The target was a bacterial DNA-deoxyinosine glycosylase, a DNA repair enzyme. The site combined a largely nonpolar helical surface with a neighbouring strand and several loops.

Target sequence: MTLSTRPSVPESGGRLYGFPPAADANARVLILGSMPSEASLKAGAYYAHPRNRFWPVMGELLGFAPDSPYAERIQALKDHRIALWDTIGSCERTGSLDSAILRPEVNPLGDFLAAHSGIRLVCLNGSMSEKMWRTFALPQIDESQRASIRALRMPSTSPANARWRLEDLARVWGDALLPMLSPGL

The starting design was a minibinder of 66 residues: SESRREEILKFMIELVREEAAKNPALAAAVNAARANGQGEFSLSVDGRTYRFRIRSGRIEFVLRLD

Modelled complex:
Amino acid sequence: MTLSTRPSVPESGGRLYGFPPAADANARVLILGSMPSEASLKAGAYYAHPRNRFWPVMGELLGFAPDSPYAERIQALKDHRIALWDTIGSCERTGSLDSAILRPEVNPLGDFLAAHSGIRLVCLNGSMSEKMWRTFALPQIDESQRASIRALRMPSTSPANARWRLEDLARVWGDALLPMLSPGL
Amino acid sequence: SESRREEILKFMIELVREEAAKNPALAAAVNAARANGQGEFSLSVDGRTYRFRIRSGRIEFVLRLD
């Protein structure tokens, strides 16, 4: 049995730009992925694969239905001072439509973090996100700001991370996020 | 830039080497494609799938699936 079958390529005319960060200026936490999946790029939405547990986990933690409208889910994150982005953006090469290849690029995380200086925690969604953070994101970050940021590798919300039940994901993600979101009163 | 894309490709190739050392089926797929000077194979890391192509003996990163 081969490990690979036929390639899945973007449709013609689909110039895929990397997602802009989803953030308000007052963000305290950045949730950082490695790069968007094909499903997310086609949908124009973070974590759009139907079996990704990101939205169920966030919905449990923040009190929204995971099937609520996407814009409302994004706003709920922003209301809790949570930003989303990826280390690697995807950009489809213009040219032959039948042979189009995504050309990954490193997102300008240094500029982003400088503009969102309230961010104190970066949650890295999976081990690939952590590896890419160390390799591609850290060199962009001013040293004084780098010292003020705590980076945590989180268990991946990907559906292929099958050993993690939803409730266990929500517990671990909640342990990291909730102290950053609510002042104790 | 082209140098940053080369860095990403180098990073992904090293992941292929690391995983092939642990996965005989992946190693066989990579070796077959390299021997033919062409072919495709996929790498799964942390539940994400990355597709590669060998064309004219060179490894190219194609896209991330899932």

All structures and effects on binding described here were predicted by computer, and none was measured in a laboratory.

In the starting complex, the binder's first helix laid I8, F11 and L15 against a patch that included target P104, M128 and F136. The binder's third strand formed backbone hydrogen bonds with target L102 and E38.

## Mutant 1: R5->H

The replacement R5->H ranked about level with the starting design and was not kept. In the first helix, arginine had rested against target R103 and formed a salt bridge with E105. Histidine instead hydrogen-bonded to R103 and touched target P104 as the binder settled differently, so the new contacts may have offset the lost salt bridge.

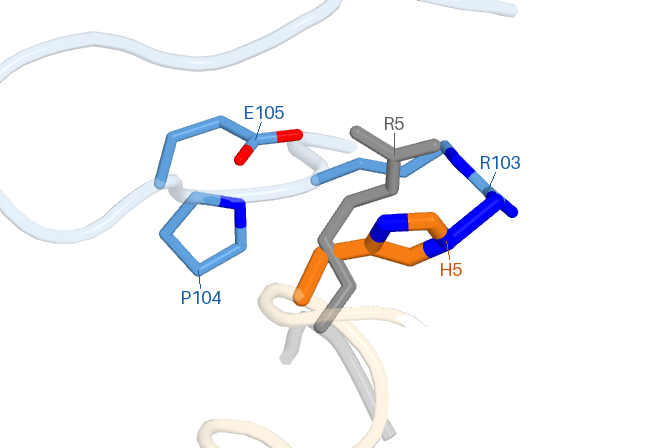
R5->H is shown with the old side chain in gray, the new in orange, and target R103, P104 and E105 in blue. These views use one predicted model apiece and draw its polar contacts as dashes; the discussion ignores those that don't recur across predictions.

## Mutant 2: F11->D

F11->D was predicted to weaken binding greatly. The phenylalanine ring had projected from the first helix onto target M128, K131, M132, T135 and F136. With aspartate, the binder could not be placed reliably, probably because a short, charged group covers little of this patch and is costly to bury.

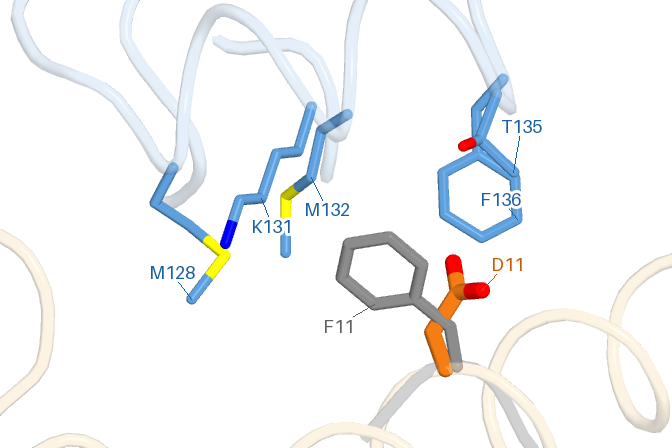
F11->D is overlaid on the earlier pose, beside target M128, K131, M132, T135 and F136.

## Mutant 3: F11->K

With F11->K, the design ranked far below the start and again had no dependable binding arrangement. Lysine is longer than aspartate and opposite in charge, so the shared result suggested that the patch around target M132 and F136 disfavored charge of either sign.

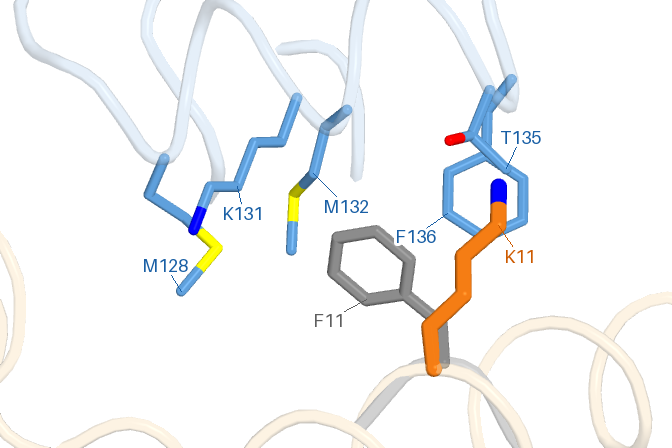
F11->K is overlaid on the earlier pose, beside target M128, K131, M132, T135 and F136.

## Mutant 4: Y50->R + L65->K

The pair Y50->R + L65->K ranked far lower than the start. Y50, in the second strand, had lain against target M35 and M128, whereas L65, in the third, only grazed target E38. The mutant's position on the target was uncertain. Putting a charge beside the methionines was a plausible cause, but neither replacement was tested alone.

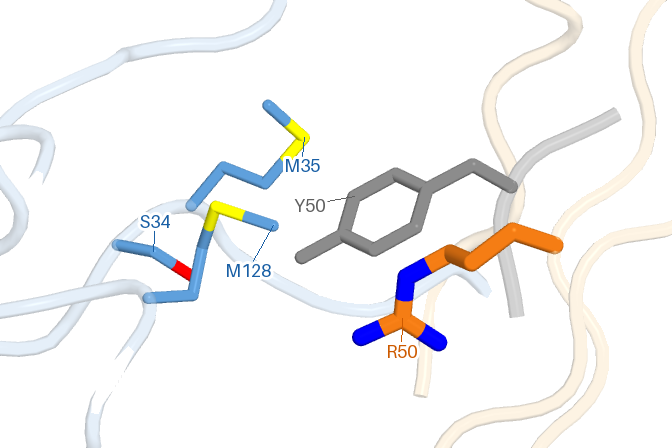
Y50->R is overlaid on the earlier pose, near target S34, M35 and M128.

## Mutant 5: V45->F

V45->F was predicted to strengthen binding greatly, and this mutant became the best design so far. Valine, in the first strand, had touched target M128, while phenylalanine reached K131 as well. Nearby, binder D46 gained a hydrogen bond to the target backbone at M128, and binder R48 bonded to the backbone at M35 and P36. The larger ring probably filled the interface better and helped seat these polar neighbours.

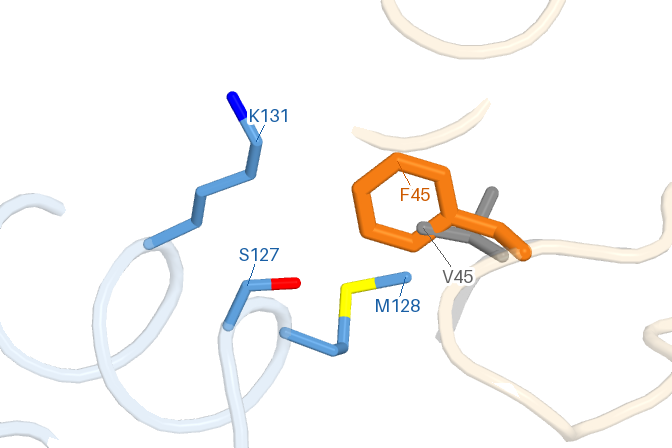
V45->F is shown with target S127, M128 and K131.

## Mutant 6: L63->E

L63->E ranked lower than the best design so far, which now carried F45. This third-strand leucine had contacted target L102 and P104 and shared a backbone hydrogen bond with L102. Glutamate gave up those interactions and lay against target E38. Lost nonpolar contact and repulsion between the acids may both have contributed, despite new hydrogen bonds from binder R48 as it changed partners.

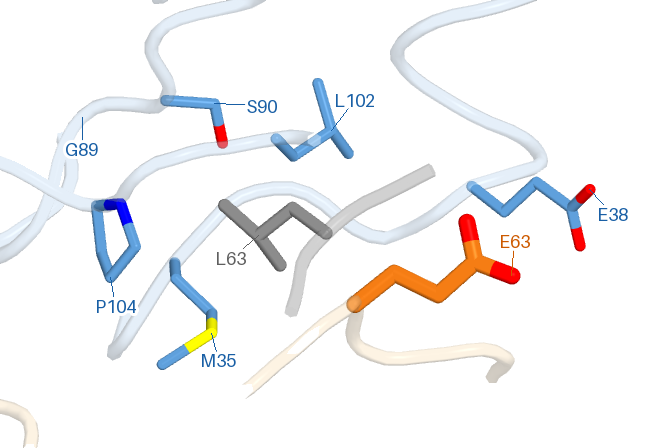
L63->E is shown among target residues including M35, E38, L102 and P104.

## Mutant 7: E7->R + V62->T

Predicted binding was essentially unchanged by E7->R + V62->T, and neither was retained. In the first helix, arginine leaned on target F136, which glutamate had only brushed. In the third strand, threonine lost valine's contact with target I101. The effects could have cancelled, or both could have been small.

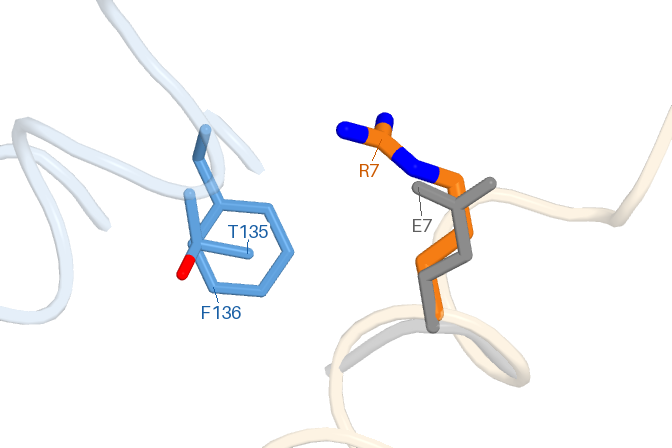
E7->R is shown beside target T135 and F136.

## Mutant 8: F45->L + R64->P

Together, F45->L + R64->P were predicted to weaken binding. Leucine still reached target M128 and K131. In the third strand, proline replaced a by now loosely engaged arginine, touching target M35 and making a backbone hydrogen bond with E38. The binder also moved, gaining contacts at target I101 and L102 while binder I8, M12 and D46 lost theirs with target I88, M128 and G126, respectively. The decline could not be assigned to either replacement alone.

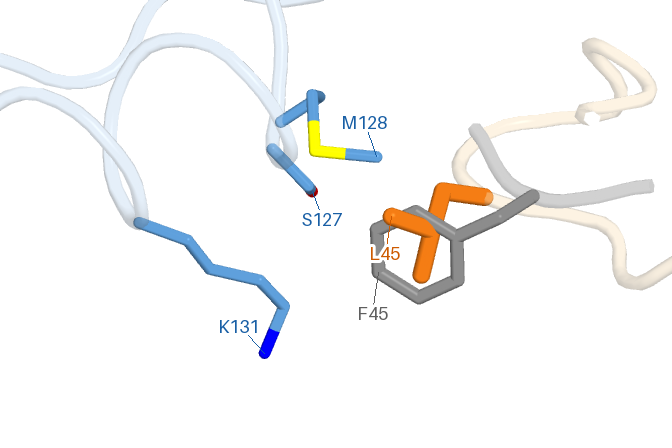
F45->L is shown with target S127, M128 and K131.

## Mutant 9: R4->A + F45->T

R4->A + F45->T ranked far below the best design so far. Helix position 4 only skimmed target V106 with either side chain. Threonine at 45, however, lost target K131 and scarcely reached M128, and the repositioned binder shed contacts made by its M12, D46 and R48. Removal of the ring was the likelier cause, although it was not isolated.

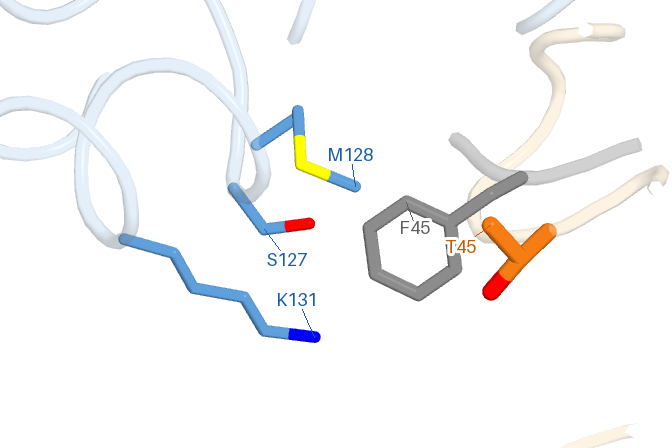
F45->T is shown with target S127, M128 and K131.

## Mutant 10: R5->H

R5->H, now made in the design carrying F45, left the ranking about the same and was not kept. Both side chains lay against target R103. Histidine removed a close pairing of positive charges, but any benefit may have been balanced by binder F61 and L65 losing contact with target M35 and L41.

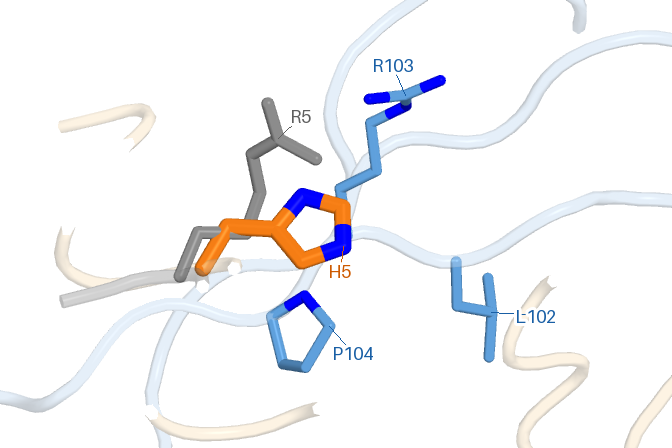
R5->H is shown beside target L102, R103 and P104.

## Mutant 11: V62->T

On its own, V62->T had no appreciable effect on predicted binding, and valine stayed. Threonine, similar in shape but more polar, made no lasting contact with the target. Valine's contact with target I101 therefore seemed to contribute little.

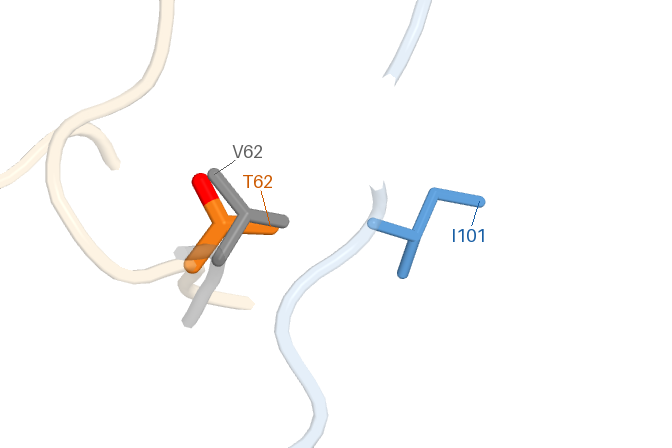
V62->T is shown next to target I101.

## Mutant 12: F11->L

F11->L lowered the ranking sharply. Leucine preserved the contacts with target M132, T135 and F136 but no longer reached M128 or K131. Nonpolar character alone was apparently insufficient here, and the breadth of the aromatic ring seemed necessary to span the patch.

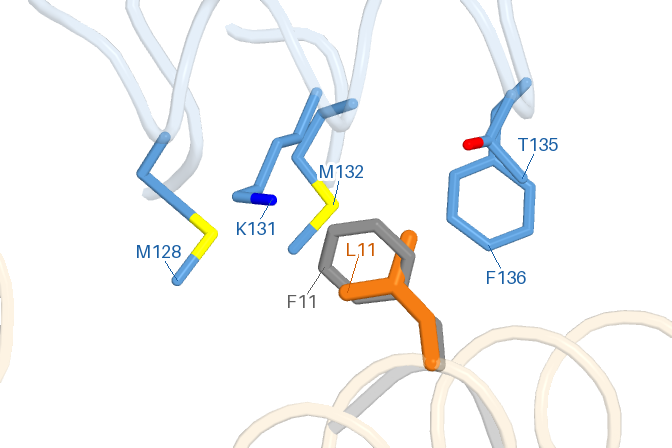
F11->L is shown against target M128, K131, M132, T135 and F136.

## Mutant 13: V62->I + R64->V

The combination V62->I + R64->V ranked higher and became the best design so far. Isoleucine made only glancing contact around target I101, where valine had rested. At 64, arginine's faint contacts gave way to a valine seated on target M35 and S37, with a backbone hydrogen bond to E38. Binder R53 also gained hydrogen bonds to the target backbone at D98 and S99. Side chains branched at the beta carbon favor strands, which may have helped align this edge, but the gain belonged to the pair.

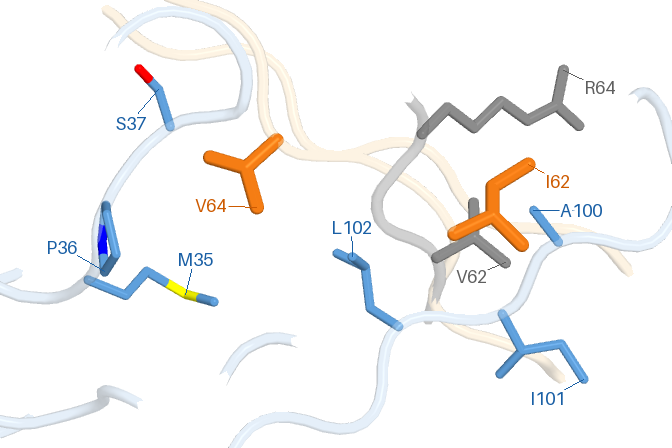
V62->I + R64->V is shown with the old binder overlaid on the new pose, near target M35, P36, S37, A100, I101 and L102.

## Mutant 14: D66->E

D66->E ranked alongside the best design so far and was not carried forward. The binder's terminal aspartate had hydrogen-bonded to target S37 and touched H49. The longer glutamate kept H49, reached target P159 and bonded to N52 instead, apparently an even exchange.

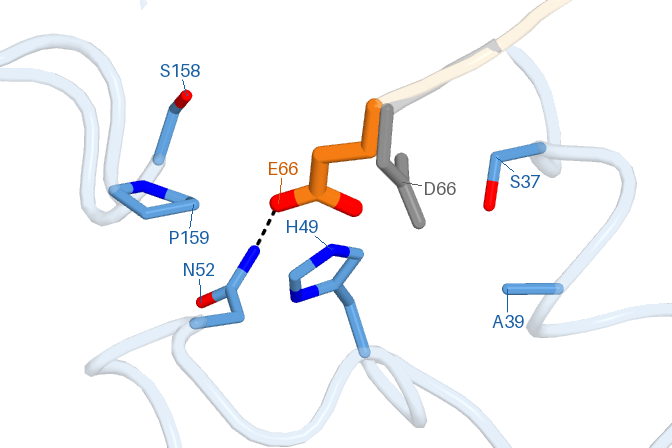
D66->E is shown among target residues including S37, H49, N52 and P159.

## Mutant 15: F11->E + D66->S

F11->E + D66->S was predicted to weaken binding severely. Glutamate formed a salt bridge with target K131 and still touched T135 and F136, but lost M128 and M132. Serine gave up aspartate's hydrogen bond to target S37. The replacements were not separated, although the earlier mutants at 11 suggested that losing the ring could explain much of the fall.

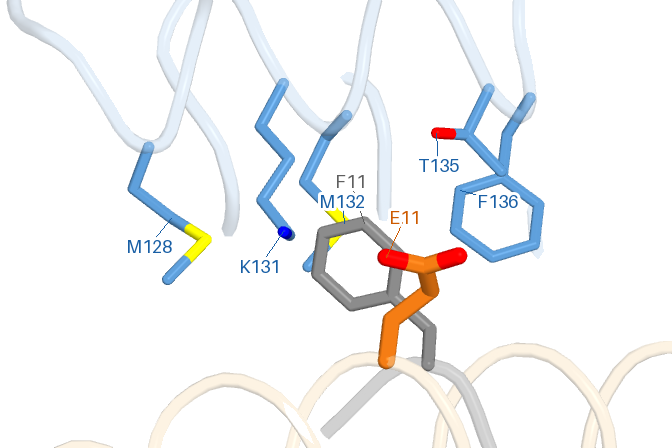
F11->E is shown against target M128, K131, M132, T135 and F136.

## Mutant 16: I8->R + E60->Q

I8->R + E60->Q ranked far lower and yielded no trustworthy model of the complex. I8, in the first helix, had nestled among target I88, P104, E105, V106 and F136, while E60, in the third strand, had touched target I101. A long, charged side chain probably fitted poorly into the mostly nonpolar space around position 8, though a contribution from E60->Q could not be excluded.

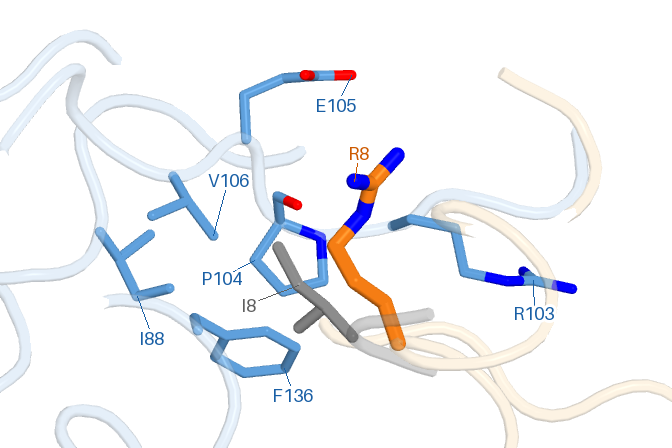
I8->R is overlaid on the earlier pose, near target I88, R103, P104, E105, V106 and F136.

## The final design

The best design overall carried V45->F + V62->I + R64->V. It ranked far higher than the start, and its interface was predicted with confidence.

Final sequence: SESRREEILKFMIELVREEAAKNPALAAAVNAARANGQGEFSLSFDGRTYRFRIRSGRIEFILVLD

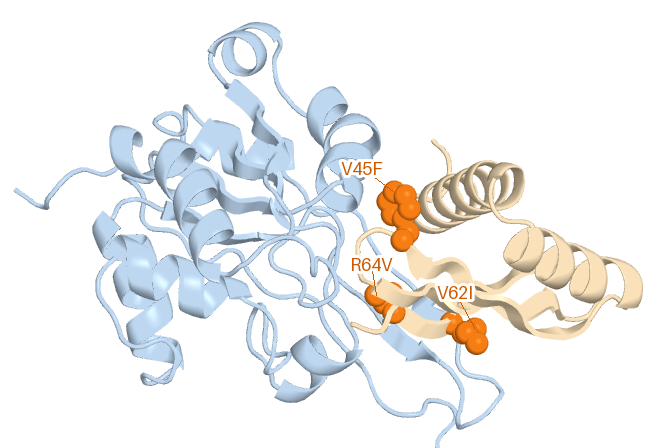
The whole final complex is shown with the target in pale blue, the binder in pale orange, and side chains that differ from the start as orange spheres.

The predictions favored a binder that covered the target's helical patch around M128, K131 and F136 with large nonpolar side chains, above all phenylalanines at binder positions 11 and 45. Evidence from paired replacements also supported keeping isoleucine at 8 and tyrosine at 50. Along the third strand, the preferred arrangement was leucine at 63 flanked by isoleucine and valine, with backbone hydrogen bonds from the strand to target L102 and E38.

Binder positions 5, 7, 62 and 66 tolerated the replacements tried. The changes to avoid, according to the predictions, were smaller side chains in place of the rings at 11 and 45, charges facing the nonpolar patch, and an acid at 63 beside target E38.